# Design review: a nanobody against a bacterial DUF2190 family protein

A lone threonine marks the binding site on this bacterial DUF2190 family protein, just where a proline-serine-glycine loop runs into a strand. Around it lie mostly small or aliphatic residues, with two lysines and a glutamate.

Target sequence: MANNFIQPGQVLTLTAPAGGVVSGGGYLVGDLFAVALHKAEAGDAFEGQLTGVWSLPKTSAQAWTEGAKIYWDGSKATTVSTDNTLIGHAAAAAVNPSGTGLVRLSA

Starting nanobody: QVQLQESGGGLVQAGGSLRLSCTTSGRTSNILDDSWFRQAPGEEREFVGAILWFNGMTYYADSVKGRFTISRDNAKNTFYLQMNSLKTEDTAVYYCAAQVIIDYDYRSYEYYWGQGTQVTVSS

Here is the predicted structure of the unmutated complex.
Amino acid sequence: MANNFIQPGQVLTLTAPAGGVVSGGGYLVGDLFAVALHKAEAGDAFEGQLTGVWSLPKTSAQAWTEGAKIYWDGSKATTVSTDNTLIGHAAAAAVNPSGTGLVRLSA
Amino acid sequence: QVQLQESGGGLVQAGGSLRLSCTTSGRTSNILDDSWFRQAPGEEREFVGAILWFNGMTYYADSVKGRFTISRDNAKNTFYLQMNSLKTEDTAVYYCAAQVIIDYDYRSYEYYWGQGTQVTVSS
Repeated sequence: MANNFIQPGQVLTLTAPAGGVVSGGGYLVGDLFAVALHKAEAGDAFEGQLTGVWSLPKTSAQAWTEGAKIYWDGSKATTVSTDNTLIGHAAAAAVNPSGTGLVRLSA
Repeated sequence: QVQLQESGGGLVQAGGSLRLSCTTSGRTSNILDDSWFRQAPGEEREFVGAILWFNGMTYYADSVKGRFTISRDNAKNTFYLQMNSLKTEDTAVYYCAAQVIIDYDYRSYEYYWGQGTQVTVSS
């Protein structure tokens, strides 16, 4: 093992963005996407999960294929890459329309 | 099997409010969300909003955000759509739905639908 190991990194303590966070919500901290494991007020620390499969709000008029690249537009998961942050891949297909999709996070 | 029934539709003047109810029964599978959709004549069905089963987080289509609110009363097996500041463009048949995860490994999920209730917003 290299001597510079600090921690596994699948969970980080992050600063809650403006508006705070709620348990199960998805958030960008810079270019890191995390699912909040508990509620926290803006500016407070929260535990953010960077891995796993999560149900997230999605762009509704959009079908997903299994394994499609998934981005975050600030509020919803989408297949549109332009101006959005890559957060992972579709863990299952989603119909058009649908409000929720399953995303495997790949930070 | 999940069954859903809407109620509370009707005629309302623009700027008014209306509350729809969706009564559910037969919930025997894991539920991902409870949601509302709508379909205007000659248009495709569109997503209105949803409430996640496990944490109660809500999210909405941009066209209704700030005007519509979804809530749930688990004791009554009912969830609601509170529609405020209604516009003539909100005229549609409103459907409640439940998205149910049917596969242990989360590879399959599908919607179960109500029959729809008409909402008409007059100017």

Numbering is sequential along each chain and follows no antibody scheme. Every structure and binding effect here is a computational prediction, not a measurement.

In the starting binder, Asp33 of CDR1 hydrogen-bonds to that threonine, target Thr100. Binder Asn55 and Tyr59 in CDR2 and Tyr109 and Tyr111 in CDR3 bond to the target's backbone, while framework Phe37 and Phe47 add packing. Each mutant is built on the baseline, the best design so far.

## Mutant 1: M57I/R107L/Y109L

Binder Met57 grazes target Val22 and Gly25, and binder Arg107 grazes target Glu66 and Ala92. Binder Tyr109 lies against target Ala92 and Leu102 and bonds to the Ala93 backbone. Engineered into the starting design, these mutations are predicted to tighten binding greatly, and all carry forward.

Both new leucines pack against target Leu102, and Ile57 meets target Val22. Binder Gln99 and Tyr106 gain hydrogen bonds to target Thr100 and Glu66, respectively. Matching aliphatic side chains to aliphatic patches probably helps, though no single mutation can take the credit.

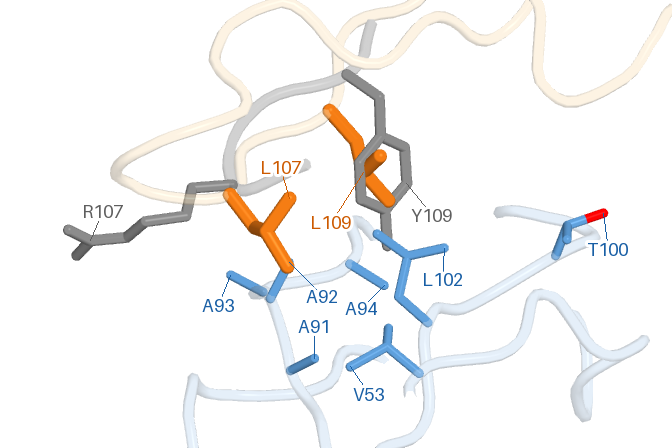
Y109L and R107L near target Ala92 and Leu102, with old side chains gray, new ones orange and target residues blue. The close-ups each come from a single predicted structure, whose polar contacts are dashed; a bond that most other predictions lack is treated as absent in the text.

## Mutant 2: L52M/Q99E/E110K/Y111V

Binder Leu52 and Gln99 contact target Thr100, while binder Glu110 has no steady partner. Binder Tyr111 covers target Val95 and Ser98 and bonds to the Gly99 backbone. These CDR2 and CDR3 mutations strengthen predicted binding and enter the baseline.

Met52 shifts to target Pro57, Glu99 adds packing to its bond with target Thr100, and Val111 keeps the tyrosine's packing without its bond. Binder Asp33 gains a bond to the target's Thr100 backbone, and binder Trp113 reaches target Pro97. Together, the changes may seat the target loop more snugly.

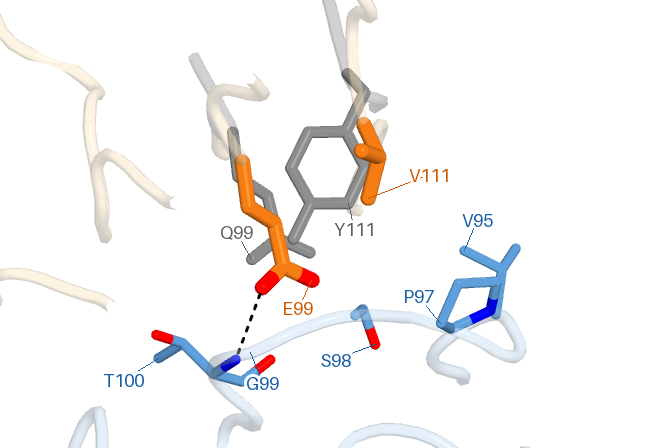
Y111V and Q99E beside target Val95, Ser98 and Thr100.

## Mutant 3: D33H/L107V

Binder Asp33 touches target Gly99 and bonds to both the backbone and side chain of Thr100. Binder Leu107 rests on target Ala91 and Leu102. Carrying this pair, the nanobody is predicted to be a far weaker binder, so the baseline stands.

The mutant cannot be placed reliably on the target. A bulky histidine may disrupt the aspartate's paired bonds, but no contacts are available to check this.

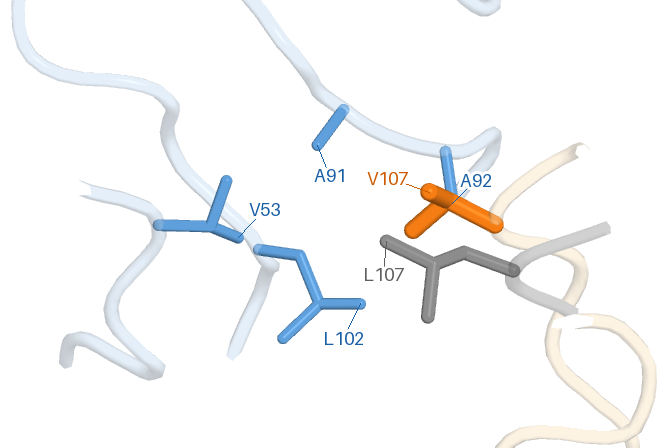
L107V with target Ala91, Ala92 and Leu102.

## Mutant 4: D33E/N55S/E99Q

Binder Asp33 and Glu99 both bond to target Thr100, and binder Asn55 to the backbone of target Ser23. Introducing these mutations is expected to lower binding sharply, and they are dropped.

Glu33 keeps only the side-chain bond to target Thr100, and Ser55 trades its bond for packing against target Gly24. Binder Ile101 also leaves target Leu102. Side-chain length may matter here even when charge is conserved.

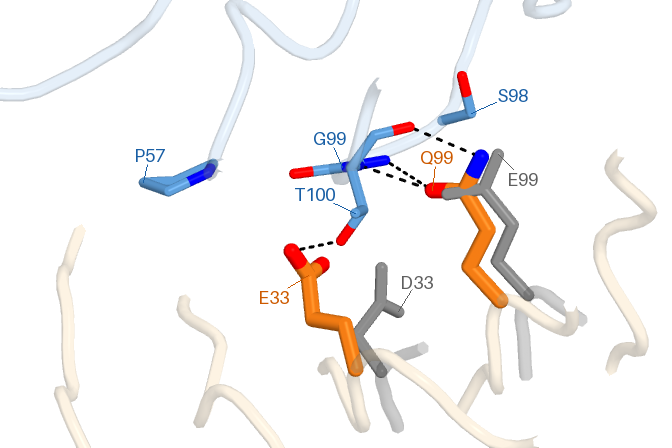
E99Q and D33E around target Gly99 and Thr100.

## Mutant 5: D33S/L109D

Binder Asp33 holds target Thr100, and binder Leu109 leans on target Leu102. Engineered into the baseline, the pair loosens modelled binding severely and is discarded.

No dependable complex emerges. Placing a carboxylate beside a leucine is plausibly costly, and serine may not replace both of the aspartate's bonds.

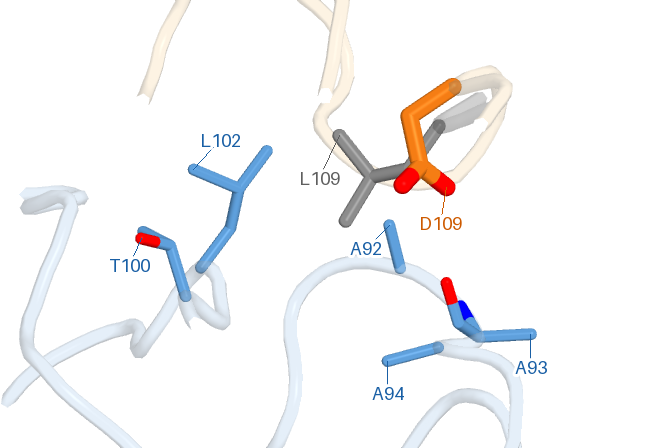
L109D laid onto the baseline's pose, near target Ala94 and Leu102.

## Mutant 6: N30G/N55S/I101L/K110E

Binder Asn30 and Lys110 have no lasting contacts, whereas binder Asn55 bonds to target Ser23 and binder Ile101 touches target Leu102. These mutations across all three CDRs greatly weaken predicted binding, and none is kept.

The binder's position becomes uncertain, so contacts cannot explain the loss. N55S also appears in mutant 4, which makes it a suspect without isolating it.

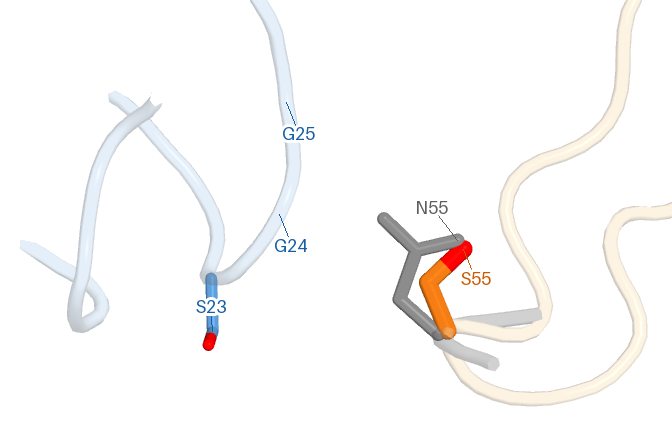
N55S superimposed on the baseline's pose, beside target Ser23, Gly24 and Gly25.

## Mutant 7: L32S/Y59E/E99Q/Y106I

Binder Leu32 touches target Thr100 and Leu102, and binder Tyr59 lies on target Pro57 and Lys76 while bonding to the Gly99 backbone. Binder Glu99 and Tyr106 bond to target Thr100 and Glu66, respectively. With these mutations the nanobody is predicted to be a weaker binder, and the baseline stays.

Ser32 bonds to target Ser55 and Thr100, and Glu59 forms a salt bridge with target Lys76. These gains apparently fail to repay the lost contacts, including both tyrosines' hydrogen bonds.

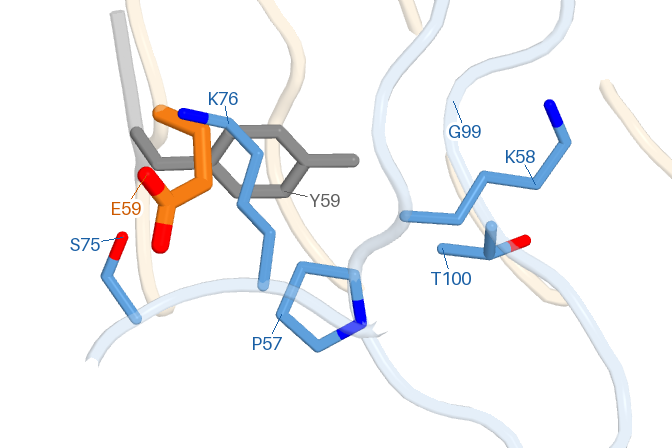
Y59E among target Pro57, Lys76 and Gly99.

## Mutant 8: D105L/Y106K

Binder Asp105 has no steady partner, while binder Tyr106 packs against and bonds to target Glu66. Introducing the pair is expected to raise binding, and both mutations join the baseline.

Lys106 forms a salt bridge with target Glu66, although binder Leu107 slips off target Ala91. Charge pairing is the likely gain. Leu105 makes no regular contact, but removing a nearby negative charge could also contribute.

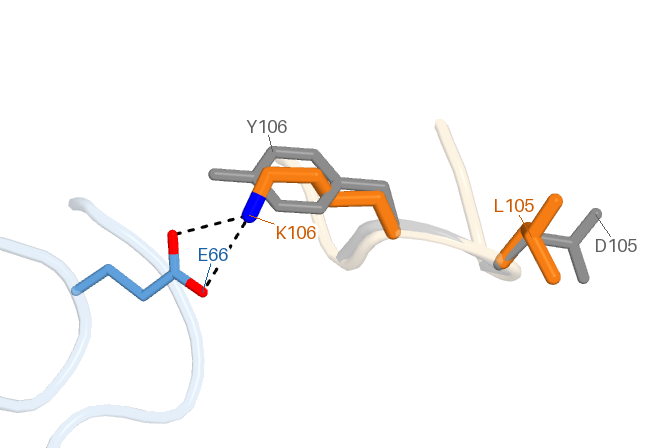
Y106K and D105L with target Glu66.

## Mutant 9: L32E/I101V/L109Y/V111L

Binder Leu32 touches target Thr100, binder Ile101 and Leu109 share target Leu102, and binder Val111 covers target Val95 and Ser98. Built into the baseline, this set is predicted to loosen binding greatly and is set aside.

Tyr109 adds bonds to target Thr100, but Glu32 finds no partner. Binder Leu107 and Trp113 lose target Leu102 and Pro97, respectively. The larger residues at binder positions 109 and 111 may displace their neighbors.

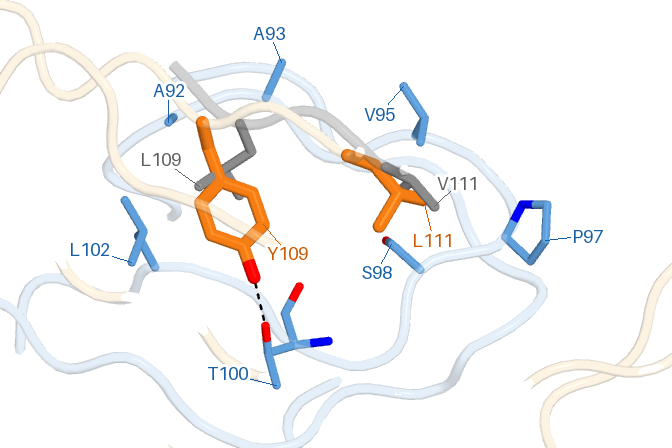
L109Y and V111L near target Val95, Thr100 and Leu102.

## Mutant 10: F54N/I101L/V111I

Binder Phe54 lies over target Gly24, binder Ile101 on target Leu102, and binder Val111 on target Val95 and Ser98. These CDR2 and CDR3 mutations weaken computed binding and are not retained.

Asn54 only brushes target Ser55, and Leu101 hardly reaches target Leu102. Ile111 keeps its partners, but binder Trp113 leaves target Pro97. Thinner packing in several places probably explains the decline.

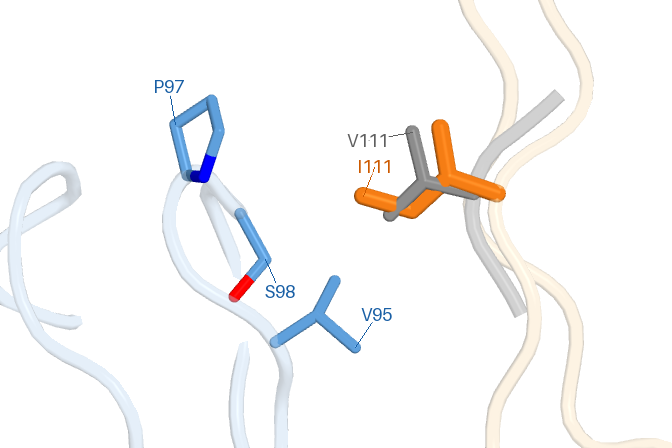
V111I beside target Val95, Pro97 and Ser98.

## Mutant 11: D33N/Y59T/S108K/L109N

Binder Asp33 and Tyr59 bond to target Thr100 and Gly99, respectively. Binder Ser108 grazes target Ala92, and binder Leu109 meets target Leu102. Carrying these mutations, the nanobody is expected to bind far more weakly, leaving the baseline unchanged.

Asn33 and Thr59 lose the bonds to the target's backbone, and Asn109 scarcely meets target Leu102. The salt bridge to target Glu66 also disappears. The damage seems spread across polar and nonpolar contacts.

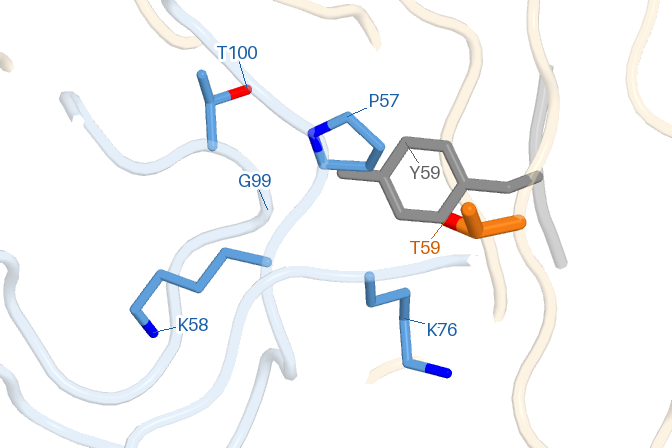
Y59T near target Pro57, Lys76 and Gly99.

## Mutant 12: M52L/F54I/E99Q/L109Q

Binder Met52 sits against target Leu56 and Pro57, while binder Phe54, Glu99 and Leu109 touch target Gly24, Thr100 and Leu102, respectively. Introducing this set is predicted to lower binding, so it is dropped.

Gln99 and Gln109 add backbone bonds to target Gly99 and Ala93. However, Leu52 and Ile54 make only glancing contact, and the bridge to target Glu66 breaks. The added bonds apparently cannot offset those losses.

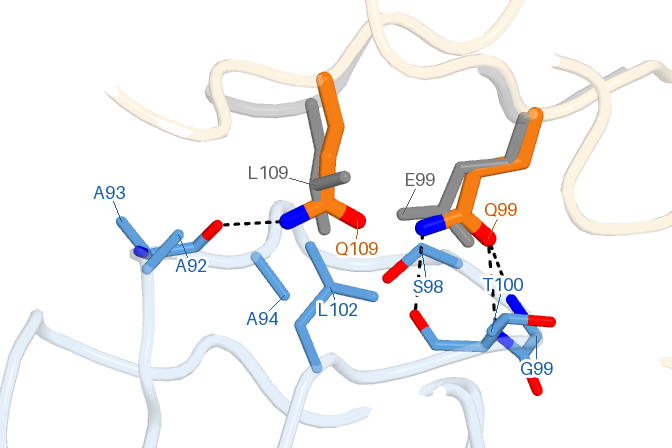
L109Q and E99Q with target Ala93, Gly99, Thr100 and Leu102.

## Mutant 13: M52Y/I57V/L109M/V111K

Binder Met52 contacts target Leu56 and Pro57, and binder Ile57 contacts target Val22. Binder Leu109 meets target Leu102, and binder Val111 meets target Val95 and Ser98. Engineered into the baseline, these mutations loosen predicted binding greatly and go no further.

Tyr52 gains backbone bonds to target Leu56 and Gly99, and Met109 adds target Ala94. Yet Val57 nearly loses target Val22, and Lys111 moves from target Val95 to Pro97. Uncovering the two target valines may contribute, though the contacts do not fully explain so large a drop.

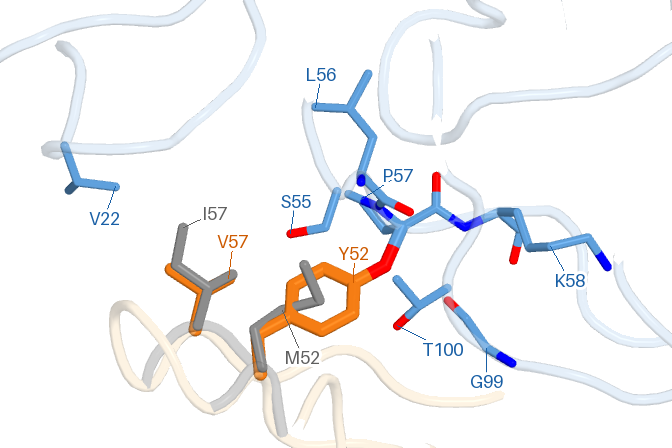
M52Y and I57V near target Val22, Leu56 and Pro57.

## Mutant 14: D33S/L109Q/V111R

Binder Asp33 bonds to target Thr100, while binder Leu109 and Val111 cover target Leu102, Val95 and Ser98. These polar replacements weaken modelled binding by a wide margin, and the baseline holds.

Ser33 retains only the side-chain bond. Gln109 and Arg111 find target backbone partners, but target Leu102 loses both binder leucines and target Val95 loses binder position 111. Trading nonpolar packing for hydrogen bonds looks unfavorable here.

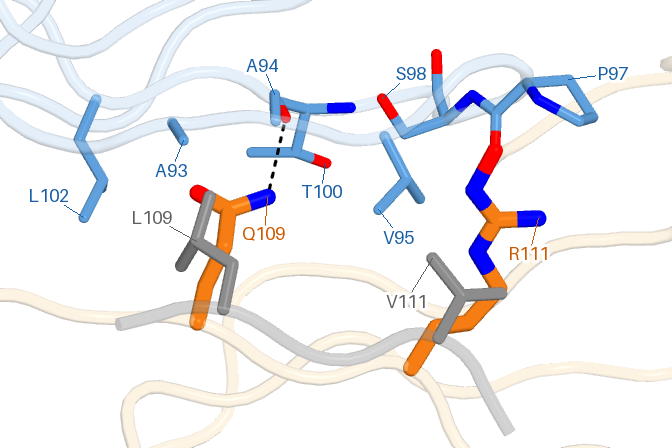
L109Q and V111R among target Val95, Pro97, Thr100 and Leu102.

## Mutant 15: F54I/I57L/E99Q/L109E

Binder Phe54, Ile57, Glu99 and Leu109 rest on target Gly24, Val22, Thr100 and Leu102, respectively. Carrying these mutations, the nanobody is predicted to bind more weakly than the baseline, which remains.

Leu57 and Gln99 keep their partners, but Ile54 disengages and Glu109 moves from target Leu102 to Ala94. A branched side chain may be a poor substitute for a flat ring lying over glycine.

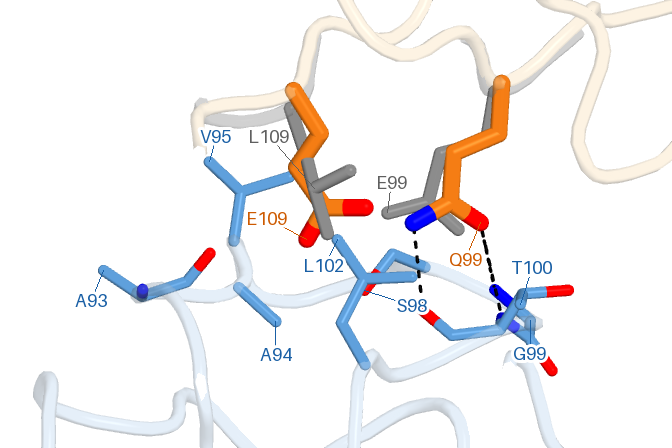
E99Q and L109E beside target Ala94, Thr100 and Leu102.

## Mutant 16: F54V/Y59K/I101L

Binder Phe54 covers target Gly24, and binder Ile101 touches target Leu102. Binder Tyr59 lies against target Pro57 and bonds to the Gly99 backbone. Introducing these mutations is expected to lower binding steeply, and none carries forward.

No trustworthy binding arrangement is found. Losing two aromatic rings could be responsible, as could placing a lysine near target Lys76.

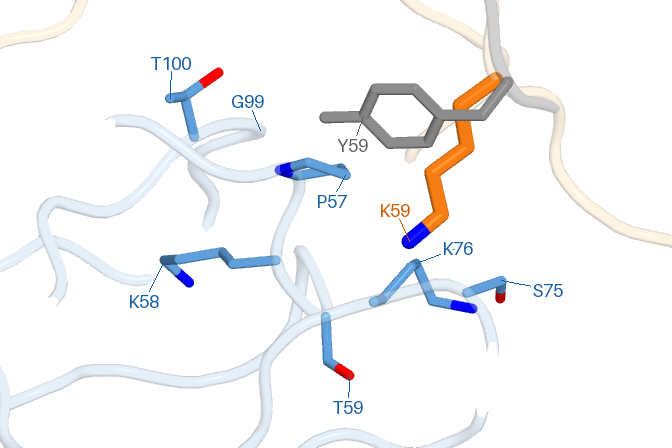
Y59K laid onto the baseline's pose, near target Pro57, Lys76 and Gly99.

## Mutant 17: F54I/E99Q/V111P

Binder Phe54 meets target Gly24, binder Glu99 bonds to target Thr100, and binder Val111 spans target Val95 and Ser98. Added to the baseline, this trio loosens computed binding and is discarded.

Ile54 again has no steady contact. Pro111 keeps only target Val95, while Gln99 gains a bond to target Ser98. Reduced packing is the likely cost.

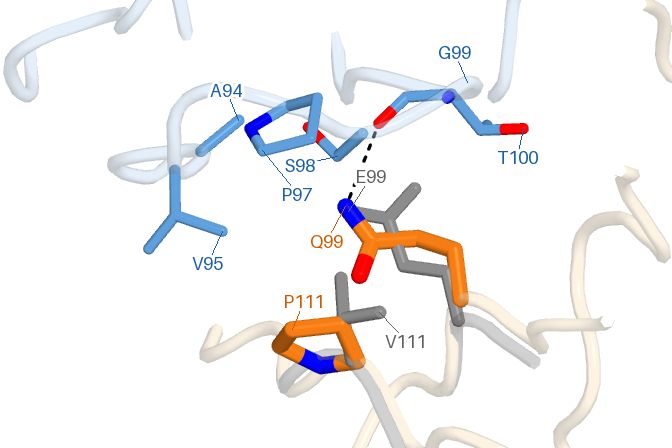
E99Q and V111P near target Val95, Ser98 and Thr100.

## Mutant 18: D33G/F54L

Binder Asp33 engages target Gly99 and Thr100, and binder Phe54 covers target Gly24. These CDR1 and CDR2 mutations weaken predicted binding and are not adopted.

Gly33 only skims target Thr100, and Leu54 has no stable partner, so both probably contribute. Binder Leu32 and Met52 pick up target Ser55, but the contacts do not clearly explain why this loss is milder than in the other mutants at binder position 33.

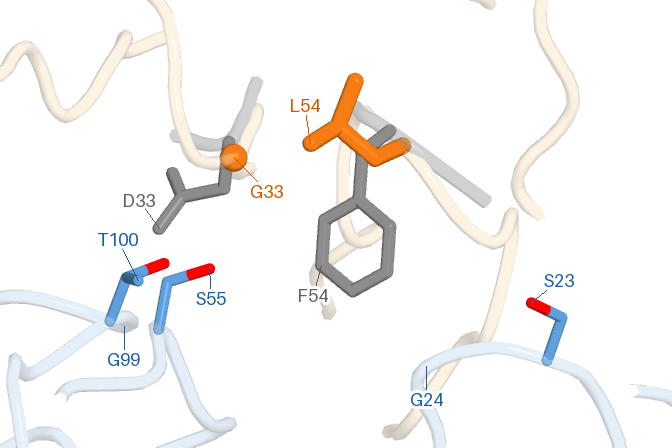
D33G and F54L with target Gly24, Ser55 and Thr100.

## The best design and what the target wants

Mutant 8 is the best design overall, with far stronger predicted binding than the start. It carries L52M/M57I/Q99E/D105L/Y106K/R107L/Y109L/E110K/Y111V.

Final sequence: QVQLQESGGGLVQAGGSLRLSCTTSGRTSNILDDSWFRQAPGEEREFVGAIMWFNGITYYADSVKGRFTISRDNAKNTFYLQMNSLKTEDTAVYYCAAEVIIDYLKLSLKVYWGQGTQVTVSS

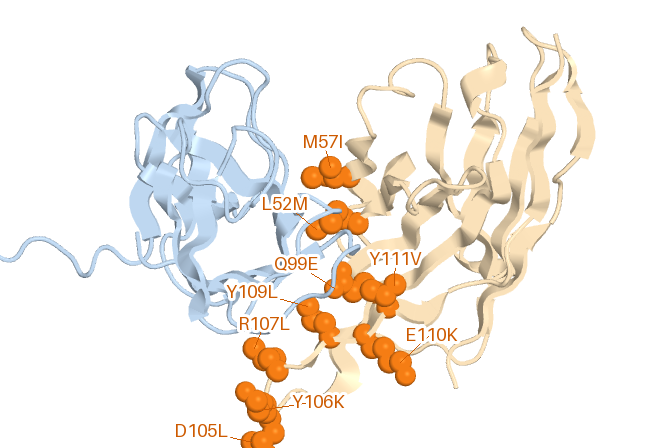
The whole final complex, with the target pale blue, the binder pale orange and side chains that differ from the start as orange spheres.

The predictions favor a polar anchor surrounded by closely fitted packing. At the center, binder Asp33 bonds to both the backbone and side chain of target Thr100, which no tested replacement does. Binder Glu99 and Leu32 contact the same threonine.

In CDR3, they favor aliphatic side chains: binder Ile101, Leu107 and Leu109 around target Leu102, and a compact Val111 against target Val95 and Ser98. Binder Lys106 supplies a positive charge for target Glu66, while framework Phe37 and Trp113 rest on target Pro97.

In CDR2, they favor a flexible Met52 on target Leu56 and Pro57, an aromatic Phe54 over target Gly24, and an aliphatic Ile57 on target Val22. Binder Asn55 and Tyr59 supply hydrogen bonds to the target's backbone.

The predictions argue against replacing binder Asp33, removing the rings at binder positions 54 and 59, or putting polar or charged residues at 109 and 111. Extra hydrogen bonds repeatedly fail to make up for lost packing. Because every mutant combines several mutations, each of these preferences remains an inference from recurring patterns.